# Sixteen Substitution Sets at One Nanobody Interface: OmdA Domain Containing Protein

The target is OmdA domain containing protein, from Actinomycetes, and the binder is a nanobody.

Target sequence: MLSGVEVLVADRAGWRGWLAQHHATEPAAWVILTKKGGTVTALSYEDAVLEALCFGWIDGQGRGRDAETTFIRFTPRGPKSKWSMSNVRRVALLEDEGLMTDAGRAVIEAAQADGRWDAAIAAD

Starting binder sequence: EVQLVESGGGLVQPGGSLRLSCAASGRTSSIFHMGWFRQAPGQEREFVALINMFVDYTDYSDSAKGRFTISRDNAKNTVYLQMNSLKPEDTGVYFCAAELDNSEAIDYWGQGTQVTVSS

The predicted pose of the binder on its target:
Amino acid sequence: MLSGVEVLVADRAGWRGWLAQHHATEPAAWVILTKKGGTVTALSYEDAVLEALCFGWIDGQGRGRDAETTFIRFTPRGPKSKWSMSNVRRVALLEDEGLMTDAGRAVIEAAQADGRWDAAIAAD
Amino acid sequence: EVQLVESGGGLVQPGGSLRLSCAASGRTSSIFHMGWFRQAPGQEREFVALINMFVDYTDYSDSAKGRFTISRDNAKNTVYLQMNSLKPEDTGVYFCAAELDNSEAIDYWGQGTQVTVSS
């Protein structure tokens, strides 16, 4: 079983609060999200990805939990983690809205410095 | 080791429809996203559509949006691409793709199925 604490938050703000407190010290989080039609949390997958980007984290794995919920595992981005054009576009939106943090920017700058960022743009 | 097998390609007139299927086998529990890419002769392979295997999330290229719909049947380890309002520009080989955990990169490709849109 891969590492990571289980995280259930009420909404996007709750997930951002968890990341703000734990992004630098926790190695992973198994975030509980609701399957279609469920009501366990108001945190959407898209909002979870957006907030993870703000702190230099990435989604990468899913695991079933029960009939109404699933786990999505978030971790800090590794130094070789690739970038998609979807995530490049998300970063632009987050910067425009003032939501990006220094931790997220550091990861983006590393990807820009070693060519991974430009590779994402070219592949789209 | 994951194997992806596409089906459903063919010849269709402009304005017509096709439904592609991709059946996954092997170690399918490690698949995080599945999707479709296409390649016209002399062109690079381009993104068409993507679906997450665990949550209700899809993404489409600009050219596919509004005309194509990706869906999944997890009990069958199969994803589908419903292609409506087909145009000659949609002609190409359509590849099923699987992204495993911990990356935003395609780890496995199918062999491809030909879609030809012509009068």
């Amino acid at each position: 079983m891969l590492s990571g604490v289980e995280v259930l938050v009420a909404d996007r703000a709750g997930w951002r609060g968890w990341l703000a407190q734990h992004h630098a010290t926790e190695p992973a989080a198994w975030v509980i999200l609701t399957k279609k039609g469920g009501t366990v949390t108001a945190l959407s997958y898209e909002d979870a990805v957006l907030e993870a980007l703000c702190f230099g984290w990435i989604d990468g794995q899913g695991r079933g939990r029960d009939a109404e919920t699933t786990f999505i595992r978030f971790t800090p981005r590794g130094p070789k983690s690739k970038w998609s054009m979807s995530n490049v576009r998300r970063v632009a939106l987050l910067e425009d809205e003032g939501l990006m943090t220094d931790a997220g920017r550091a990861v983006i700058e590393a990807a820009q410095a070693d060519g991974r960022w430009d590779a994402a743009i070219a592949a789209d | 080791e994951v194997q992806l097998v596409e089906s459903g390609g063919g010849l269709v007139q402009p304005g017509g429809s096709l439904r592609l299927s991709c059946a996954a086998s092997g170690r399918t529990s490690s698949i995080f996203h599945m999707g479709w890419f296409r390649q016209a002769p002399g062109q690079e392979r381009e993104f068409v559509a993507l679906i997450n295997m665990f949550v209700d999330y899809t993404d489409y290229s600009d050219s596919a949006k509004g005309r194509f719909t990706i869906s999944r049947d997890n009990a069958k380890n199969t994803v589908y691409l419903q292609m409506n309002s087909l145009k000659p520009e949609d002609t190409g080989v359509y590849f099923c793709a699987a992204e495993l955990d911990n990356s935003e990169a395609i780890d496995y490709w199918g062999q491809g199925t030909q879609v030809t849109v012509s009068s």

All structures here are computer models, and every effect on binding is an estimate from them that no experiment has yet tested.

## Step 1: F54K and E104Y

The running best here is the starting design itself. In CDR2, the binder's F54 lies against the target's G62 and R63, and F54K replaces its aromatic ring with a long, positively charged chain. In CDR3, the binder's E104 packs on the target's I58 and forms a salt bridge with R77; E104Y trades that negative charge for a neutral aromatic ring.

So, the F54K and E104Y variant versus the running best: it is predicted to bind far more weakly, and neither substitution is kept. The model cannot place the new side chains reliably, so there are no new contacts to read. A likely reason is charge: one substitution brings a positive group towards R63, and the other gives up the partner of R77. The pair doesn't show which matters more.

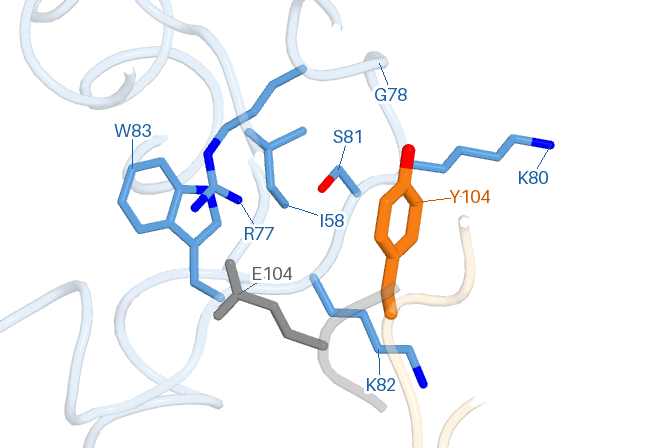
E104Y beside the target's I58, R77 and K82, with the old side chain in gray, the new one in orange and the target's residues in blue. Throughout, dashed lines are the polar contacts of just the one model drawn; the text counts only contacts that most of the models share.

## Step 2: N52K and D56A

The running best is still the starting design. Both substitutions are in CDR2, where the binder's N52 only grazes the target's Y45 and D56 only grazes K36. N52K adds length and positive charge; D56A removes a negative charge.

The effect of N52K and D56A on binding is predicted to be strongly detrimental, so the running best stands. Again the variant has no dependable pose. Losing a negative charge near K36 may contribute, but contacts this light do not explain so large a drop.

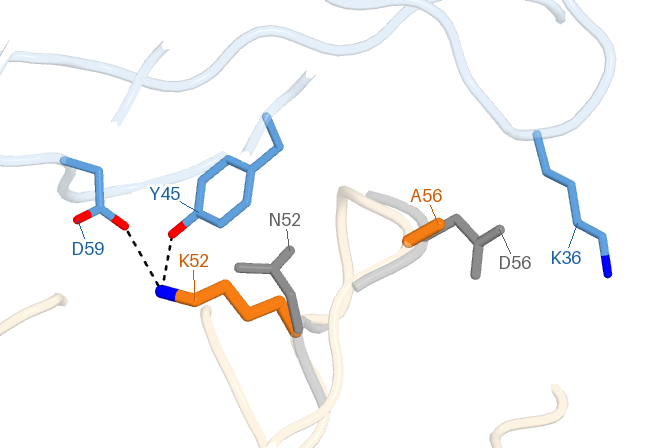
N52K and D56A near the target's K36, Y45 and D59.

## Step 3: H33M and N52W

The binder's H33, in CDR1, and N52, in CDR2, both lightly touch the target's Y45. H33M introduces a flexible, greasy chain, and N52W introduces the largest aromatic side chain.

With H33M and N52W, binding comes out far weaker than for the running best, by the model's estimate, and the starting design is retained. The new residues cannot be placed with confidence. Tryptophan, like the lysine tried before it, is bulkier than asparagine, so limited space at position 52 is one possibility; the contacts themselves do not settle it.

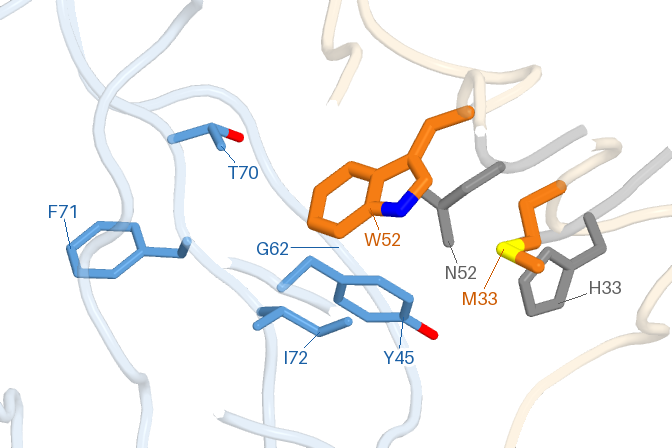
H33M and N52W near the target's Y45, G62 and I72.

## Step 4: F32S and N102H

The binder's F32, in CDR1, packs across the target's D59, G60, Q61, G62 and I72. F32S shrinks it to a small polar residue. In CDR3, the binder's N102 shares a backbone-to-backbone hydrogen bond with the target's G60, and N102H puts a larger ring on that stretch of chain.

With F32S and N102H in place, the binder appears to underperform the running best by a wide margin, so both are dropped. No trustworthy pose emerges. The likeliest reason is that serine is too small to replace phenylalanine's broad packing surface, although N102H may also play a part.

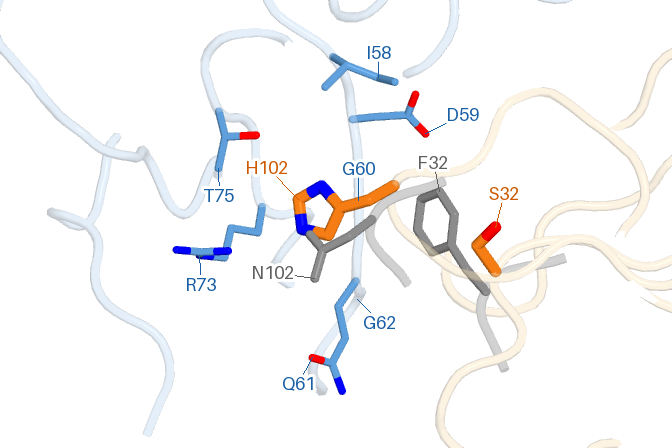
F32S and N102H near the target's D59, G60, Q61 and G62.

## Step 5: F32H and D101Q

Position 32 comes up again, with the binder's F32 still packed on the target's D59, G60, Q61, G62 and I72. F32H keeps a ring, but a smaller and more polar one. In CDR3, the binder's D101 packs on the target's Q61 and hydrogen-bonds to it; D101Q exchanges the charged group for a longer, neutral amide.

From what the model says, F32H and D101Q together likely diminish binding greatly, and the running best is unchanged. The new contacts are too uncertain to describe. Histidine's smaller ring probably covers less of the surface that phenylalanine fills, but D101Q changes at the same time, so the blame cannot be assigned.

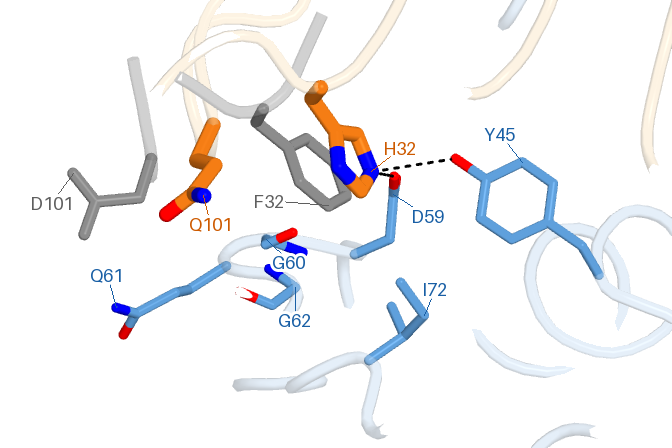
F32H and D101Q near the target's G60, Q61 and I72.

## Step 6: F32L

This step changes one residue. The binder's F32 has the same five packing partners on the target, and F32L keeps the side chain hydrophobic while removing the aromatic ring.

So, the F32L variant versus the running best: it is predicted to bind more weakly, a plain loss, and phenylalanine stays. The model offers no secure pose for L32. Since leucine is also hydrophobic, the result suggests that greasiness alone isn't enough here and that the flat aromatic ring matters.

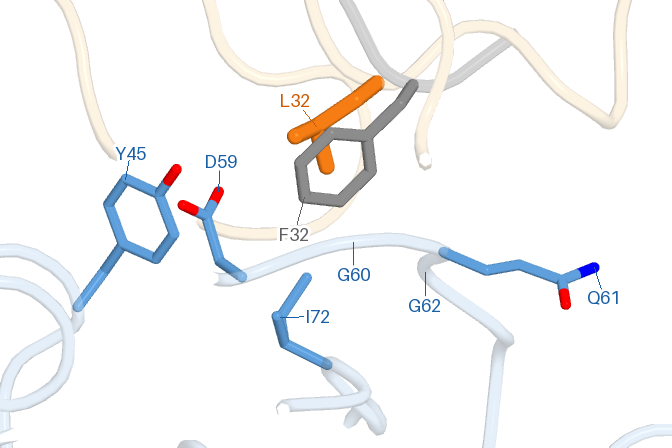
F32L near the target's D59, G60, Q61, G62 and I72.

## Step 7: F32Y and E104K

F32Y keeps the aromatic ring of the binder's F32 and adds a hydroxyl group, over the same target residues D59 to G62 and I72. E104K reverses the charge of the binder's E104, which packs on the target's I58 and pairs with R77.

The effect of F32Y and E104K on binding is predicted to be favorable, a plain gain, and both are carried forward. Y32 keeps all of the old packing and gains a hydrogen bond to the target's D59. K104 packs on the target's K82 instead, and N102 now packs on G60. There are losses too: the binder's D59 no longer hydrogen-bonds to S86, nor D101 to Q61. The added hydroxyl bond is a plausible source of the gain, but the pair does not isolate it.

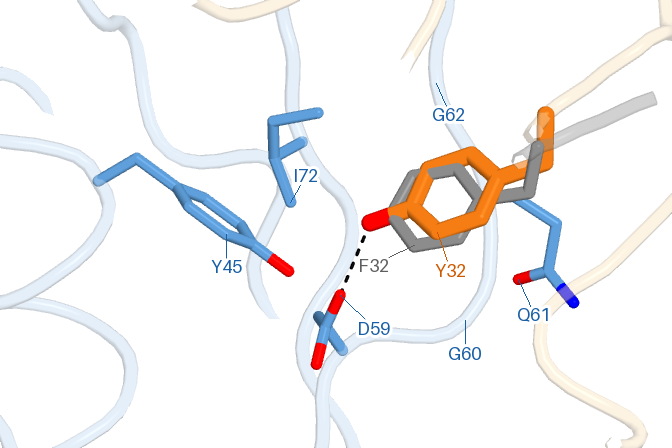
F32Y near the target's D59, G60, Q61, G62 and I72.

## Step 8: Y57K and D101N

The running best now carries Y32 and K104. In its CDR2, the binder's Y57 packs on the target's Y45. In CDR3, D101 now makes only light contact with G60 and Q61. Y57K replaces an aromatic ring with a positive charge, and D101N neutralizes a negative one.

With Y57K and D101N, binding comes out far weaker than for the running best, according to the model, and neither is kept. The variant's pose is not reliable. Lysine loses the ring that lies on Y45 and brings positive charge near the target's R90, a likely problem, though D101N is not ruled out.

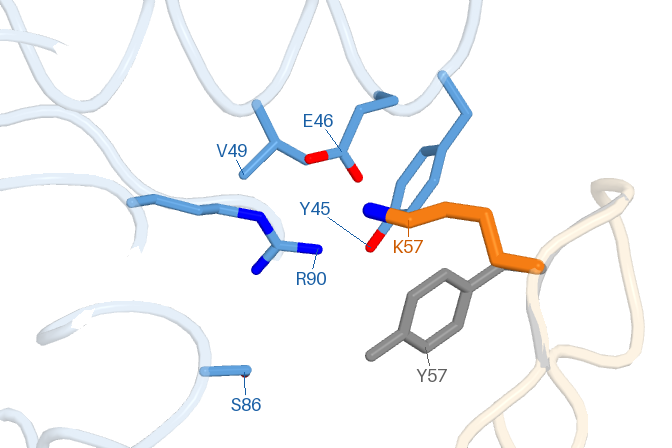
Y57K near the target's Y45, E46, S86 and R90.

## Step 9: S103N

The binder's S103, in CDR3, sits beside the target's K82 with hardly any contact. S103N replaces its small hydroxyl side chain with a longer one ending in an amide.

With S103N in place, the binder appears to outbind the running best by a wide margin, and N103 is carried forward. N103 packs on the target's I58 and R77, and its side chain hydrogen-bonds to T75 and to the backbone of P76 and G78. Its own backbone also bonds with that of S81. The whole pose shifts: the binder's D59 regains its bond to S86, and D62 forms a salt bridge with R89 while lying near the like-charged D124. K104 no longer packs on K82. The amide's ability to form several hydrogen bonds is the likely reason, though the shift may contribute.

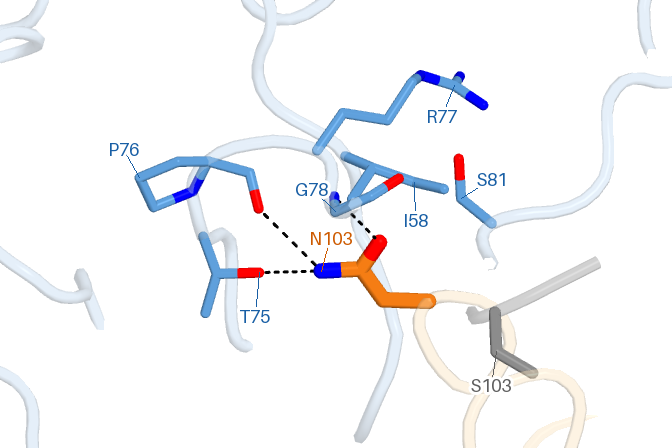
S103N near the target's I58, T75, P76, R77, G78 and S81, with the old binder laid onto the new pose.

## Step 10: V55I and Y57L

Both residues are in CDR2. The binder's V55 packs on the target's Y45 and I72, and V55I lengthens it slightly. Y57 packs on Y45 and hydrogen-bonds to R90; Y57L keeps some hydrophobic bulk but has neither ring nor hydroxyl.

From what the model says, V55I and Y57L together likely diminish binding greatly, so neither is adopted. I55 now packs only on Y45, and L57 also packs there but has no bond to R90. Leucine's inability to form that hydrogen bond is a likely factor, although this pair alone can't separate the two changes.

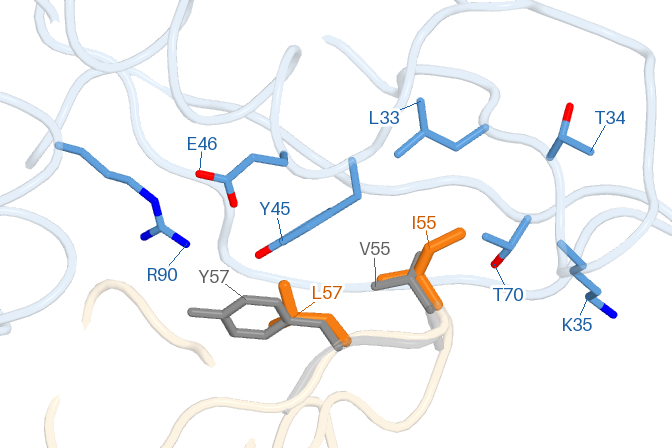
V55I and Y57L near the target's Y45, E46, T70 and R90.

## Step 11: V55I and N102S

V55I appears again, on the same running best, where the binder's V55 packs on the target's Y45 and I72. Its companion is N102S in CDR3, which shortens a residue that lies loosely among I58, D59, G60, S81 and K82.

So, the V55I and N102S variant versus the running best: it is predicted to bind more tightly, a plain gain, and both substitutions are carried forward. I55 packs on Y45, T70 and I72, and the backbone of S102 hydrogen-bonds with that of K82. Isoleucine's extra bulk probably helps fill this hydrophobic patch, but N102S may share the credit. Next to the previous step, the result also points suspicion at Y57L.

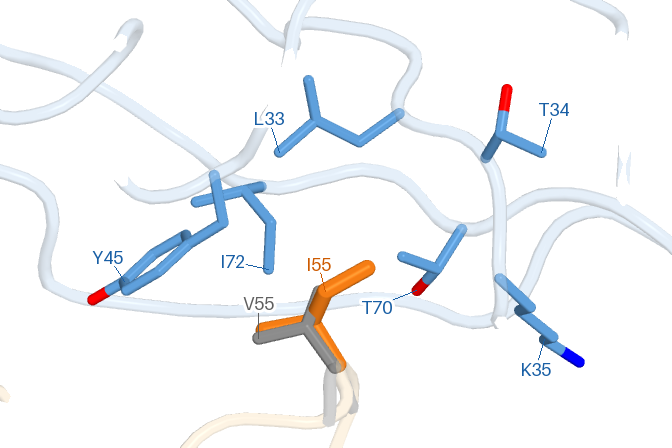
V55I near the target's Y45, T70 and I72.

## Step 12: Y32F and A105E

Y32F takes away the hydroxyl through which the binder's Y32 hydrogen-bonds to the target's D59, leaving the ring over D59 to G62 and I72. In CDR3, the binder's A105 packs on the target's K82, and A105E makes it longer and negatively charged.

The effect of Y32F and A105E on binding is predicted to be strongly detrimental, so Y32 and A105 remain. F32 keeps its packing but not the bond to D59. E105 hardly meets K82, despite their opposite charges. Nearby, S102 bonds with D59 and G60 instead of K82, and N103 loses its packing on R77 and its backbone bond with S81. The larger, charged residue at 105 may disturb CDR3, but the lost hydroxyl could matter as well.

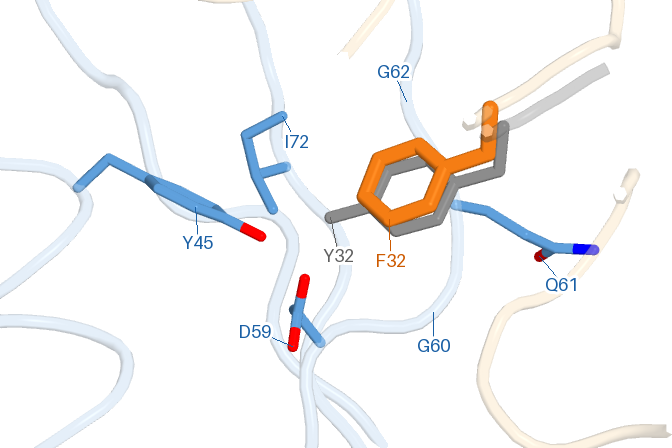
Y32F near the target's D59, G60, Q61, G62 and I72.

## Step 13: F54G

The binder's F54, in CDR2, packs on the target's G62 and R63. F54G removes the side chain altogether.

With F54G, binding comes out far weaker than for the running best, as modelled, and phenylalanine is kept. No firm pose is available for the variant. With nothing else changed, the loss most likely reflects the missing aromatic surface.

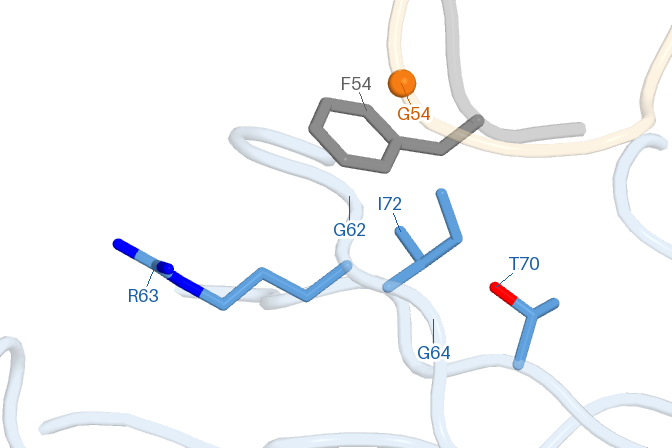
F54G near the target's G62, R63 and I72.

## Step 14: S102L and N103D

Both residues are in CDR3. The backbone of the binder's S102 bonds with that of the target's K82, and S102L adds a bulky hydrophobic side chain. N103 packs on I58 and R77 and hydrogen-bonds with T75, P76, G78 and S81; N103D is nearly the same size but swaps the amide for a negative charge.

With S102L and N103D in place, the binder appears to underperform the running best by a wide margin, and both are rejected. The model settles on no clear arrangement. Aspartate probably cannot reproduce the amide's set of hydrogen bonds, though leucine's bulk next door may be equally to blame.

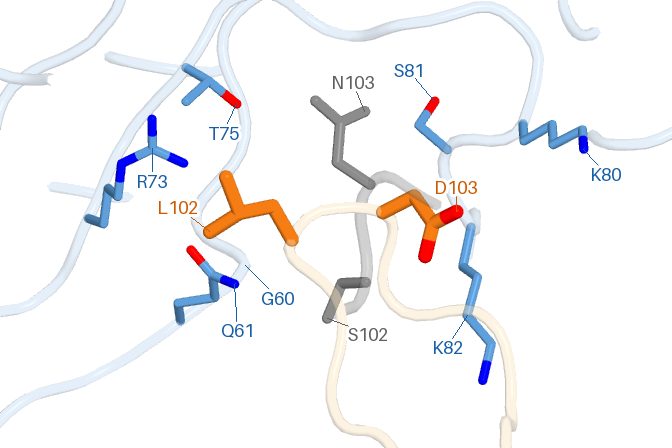
S102L and N103D near the target's T75, S81 and K82.

## Step 15: Y57H

The binder's Y57 packs on the target's Y45 and hydrogen-bonds to R90. Y57H substitutes a smaller, more polar ring.

From what the model says, Y57H likely diminishes binding, a plain loss, and tyrosine stays. H57 still packs on Y45 but hydrogen-bonds to E46 instead of R90. F54 gains packing on T70, I55 exchanges I72 for L33, and S102 bonds to the backbone of D59 rather than that of K82. A backbone bond between the binder's F47 and the target's A123 also disappears. The new bond to E46 apparently does not make up for what tyrosine provides.

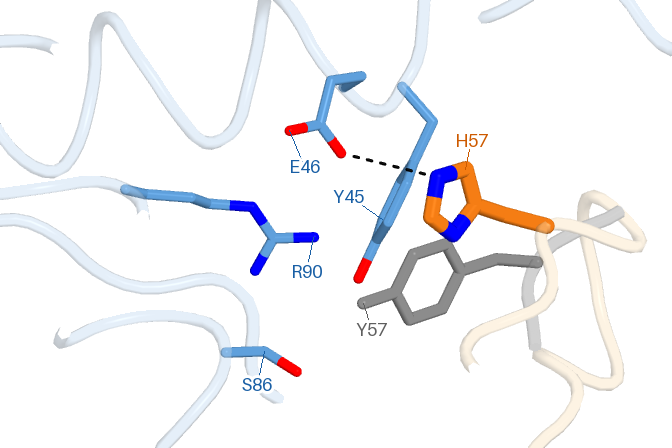
Y57H near the target's Y45, E46 and R90.

## Step 16: D59W

The binder's D59, at the edge of CDR2, hydrogen-bonds to the target's S86. D59W replaces this small, charged residue with a large aromatic one.

So, the D59W variant versus the running best: it is predicted to bind far more weakly, and aspartate is retained. W59 packs on Y45, and Y57 gains both packing and a hydrogen bond with E46, but the bond to S86 is gone and I55 no longer packs on I72. Tryptophan's bulk probably disturbs its neighbors more than its added packing helps.

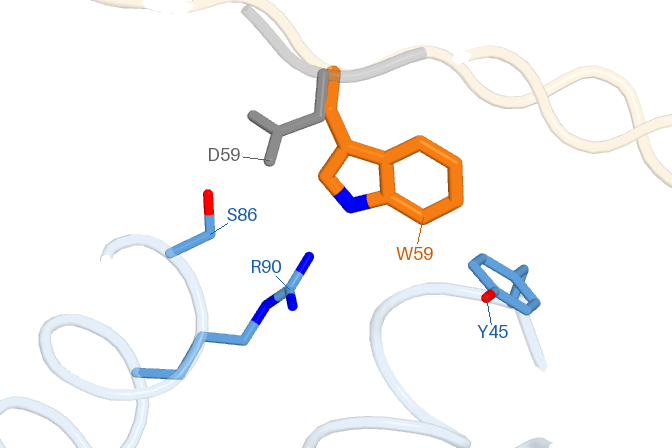
D59W near the target's Y45, S86 and R90.

## The Final Design

The overall best is the design from step 11, with F32Y, V55I, N102S, S103N and E104K. It is predicted to bind far more tightly than the starting design.

Final binder sequence: EVQLVESGGGLVQPGGSLRLSCAASGRTSSIYHMGWFRQAPGQEREFVALINMFIDYTDYSDSAKGRFTISRDNAKNTVYLQMNSLKPEDTGVYFCAAELDSNKAIDYWGQGTQVTVSS

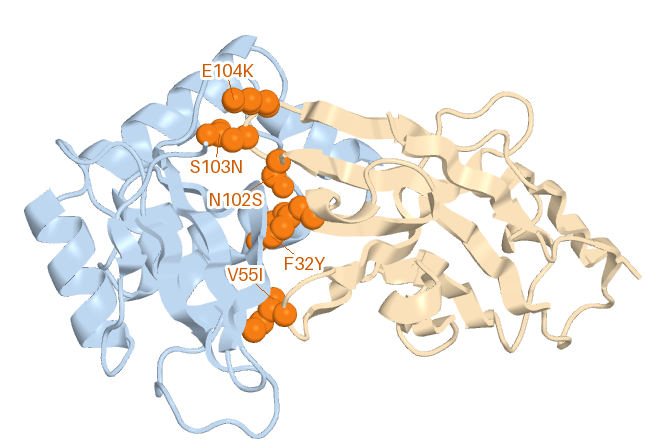
The whole final complex, with the target in pale blue, the binder in pale orange and the side chains that differ from the start as orange spheres.

## What This Target Wants from a Binder

The predictions favor a large aromatic residue at position 32, lying over the target's D59 to G62 and I72. Leucine alone costs binding there, and serine and histidine do badly in pairs. Tyrosine looks best, although its hydroxyl was never tested by itself.

In CDR2, position 54 needs an aromatic surface against G62 and R63: removing it is costly, and lysine fares no better in a pair. Position 55 suits a branched hydrophobic residue facing Y45, T70 and I72, with isoleucine tentatively ahead of valine. Position 57 favors tyrosine, which combines packing on Y45 with a bond to R90; histidine is worse, and leucine and lysine fail in company. At position 59, the small, acidic aspartate is preferred to tryptophan.

In CDR3, asparagine at 103 has the clearest support, since its arrival alone brings a large predicted gain and a network of bonds from T75 to S81. Position 102 appears to tolerate serine, while the evidence against leucine and histidine is confounded by their partners. Lysine at 104 is acceptable in the final design but makes no notable contact, so its value remains open.

What to avoid is small or non-aromatic residues at 32 and 54, and bulk at 59. Changes at 33, 52, 56, 101 and 105 also came with large predicted losses, but always in pairs, so they call for caution rather than firm rules.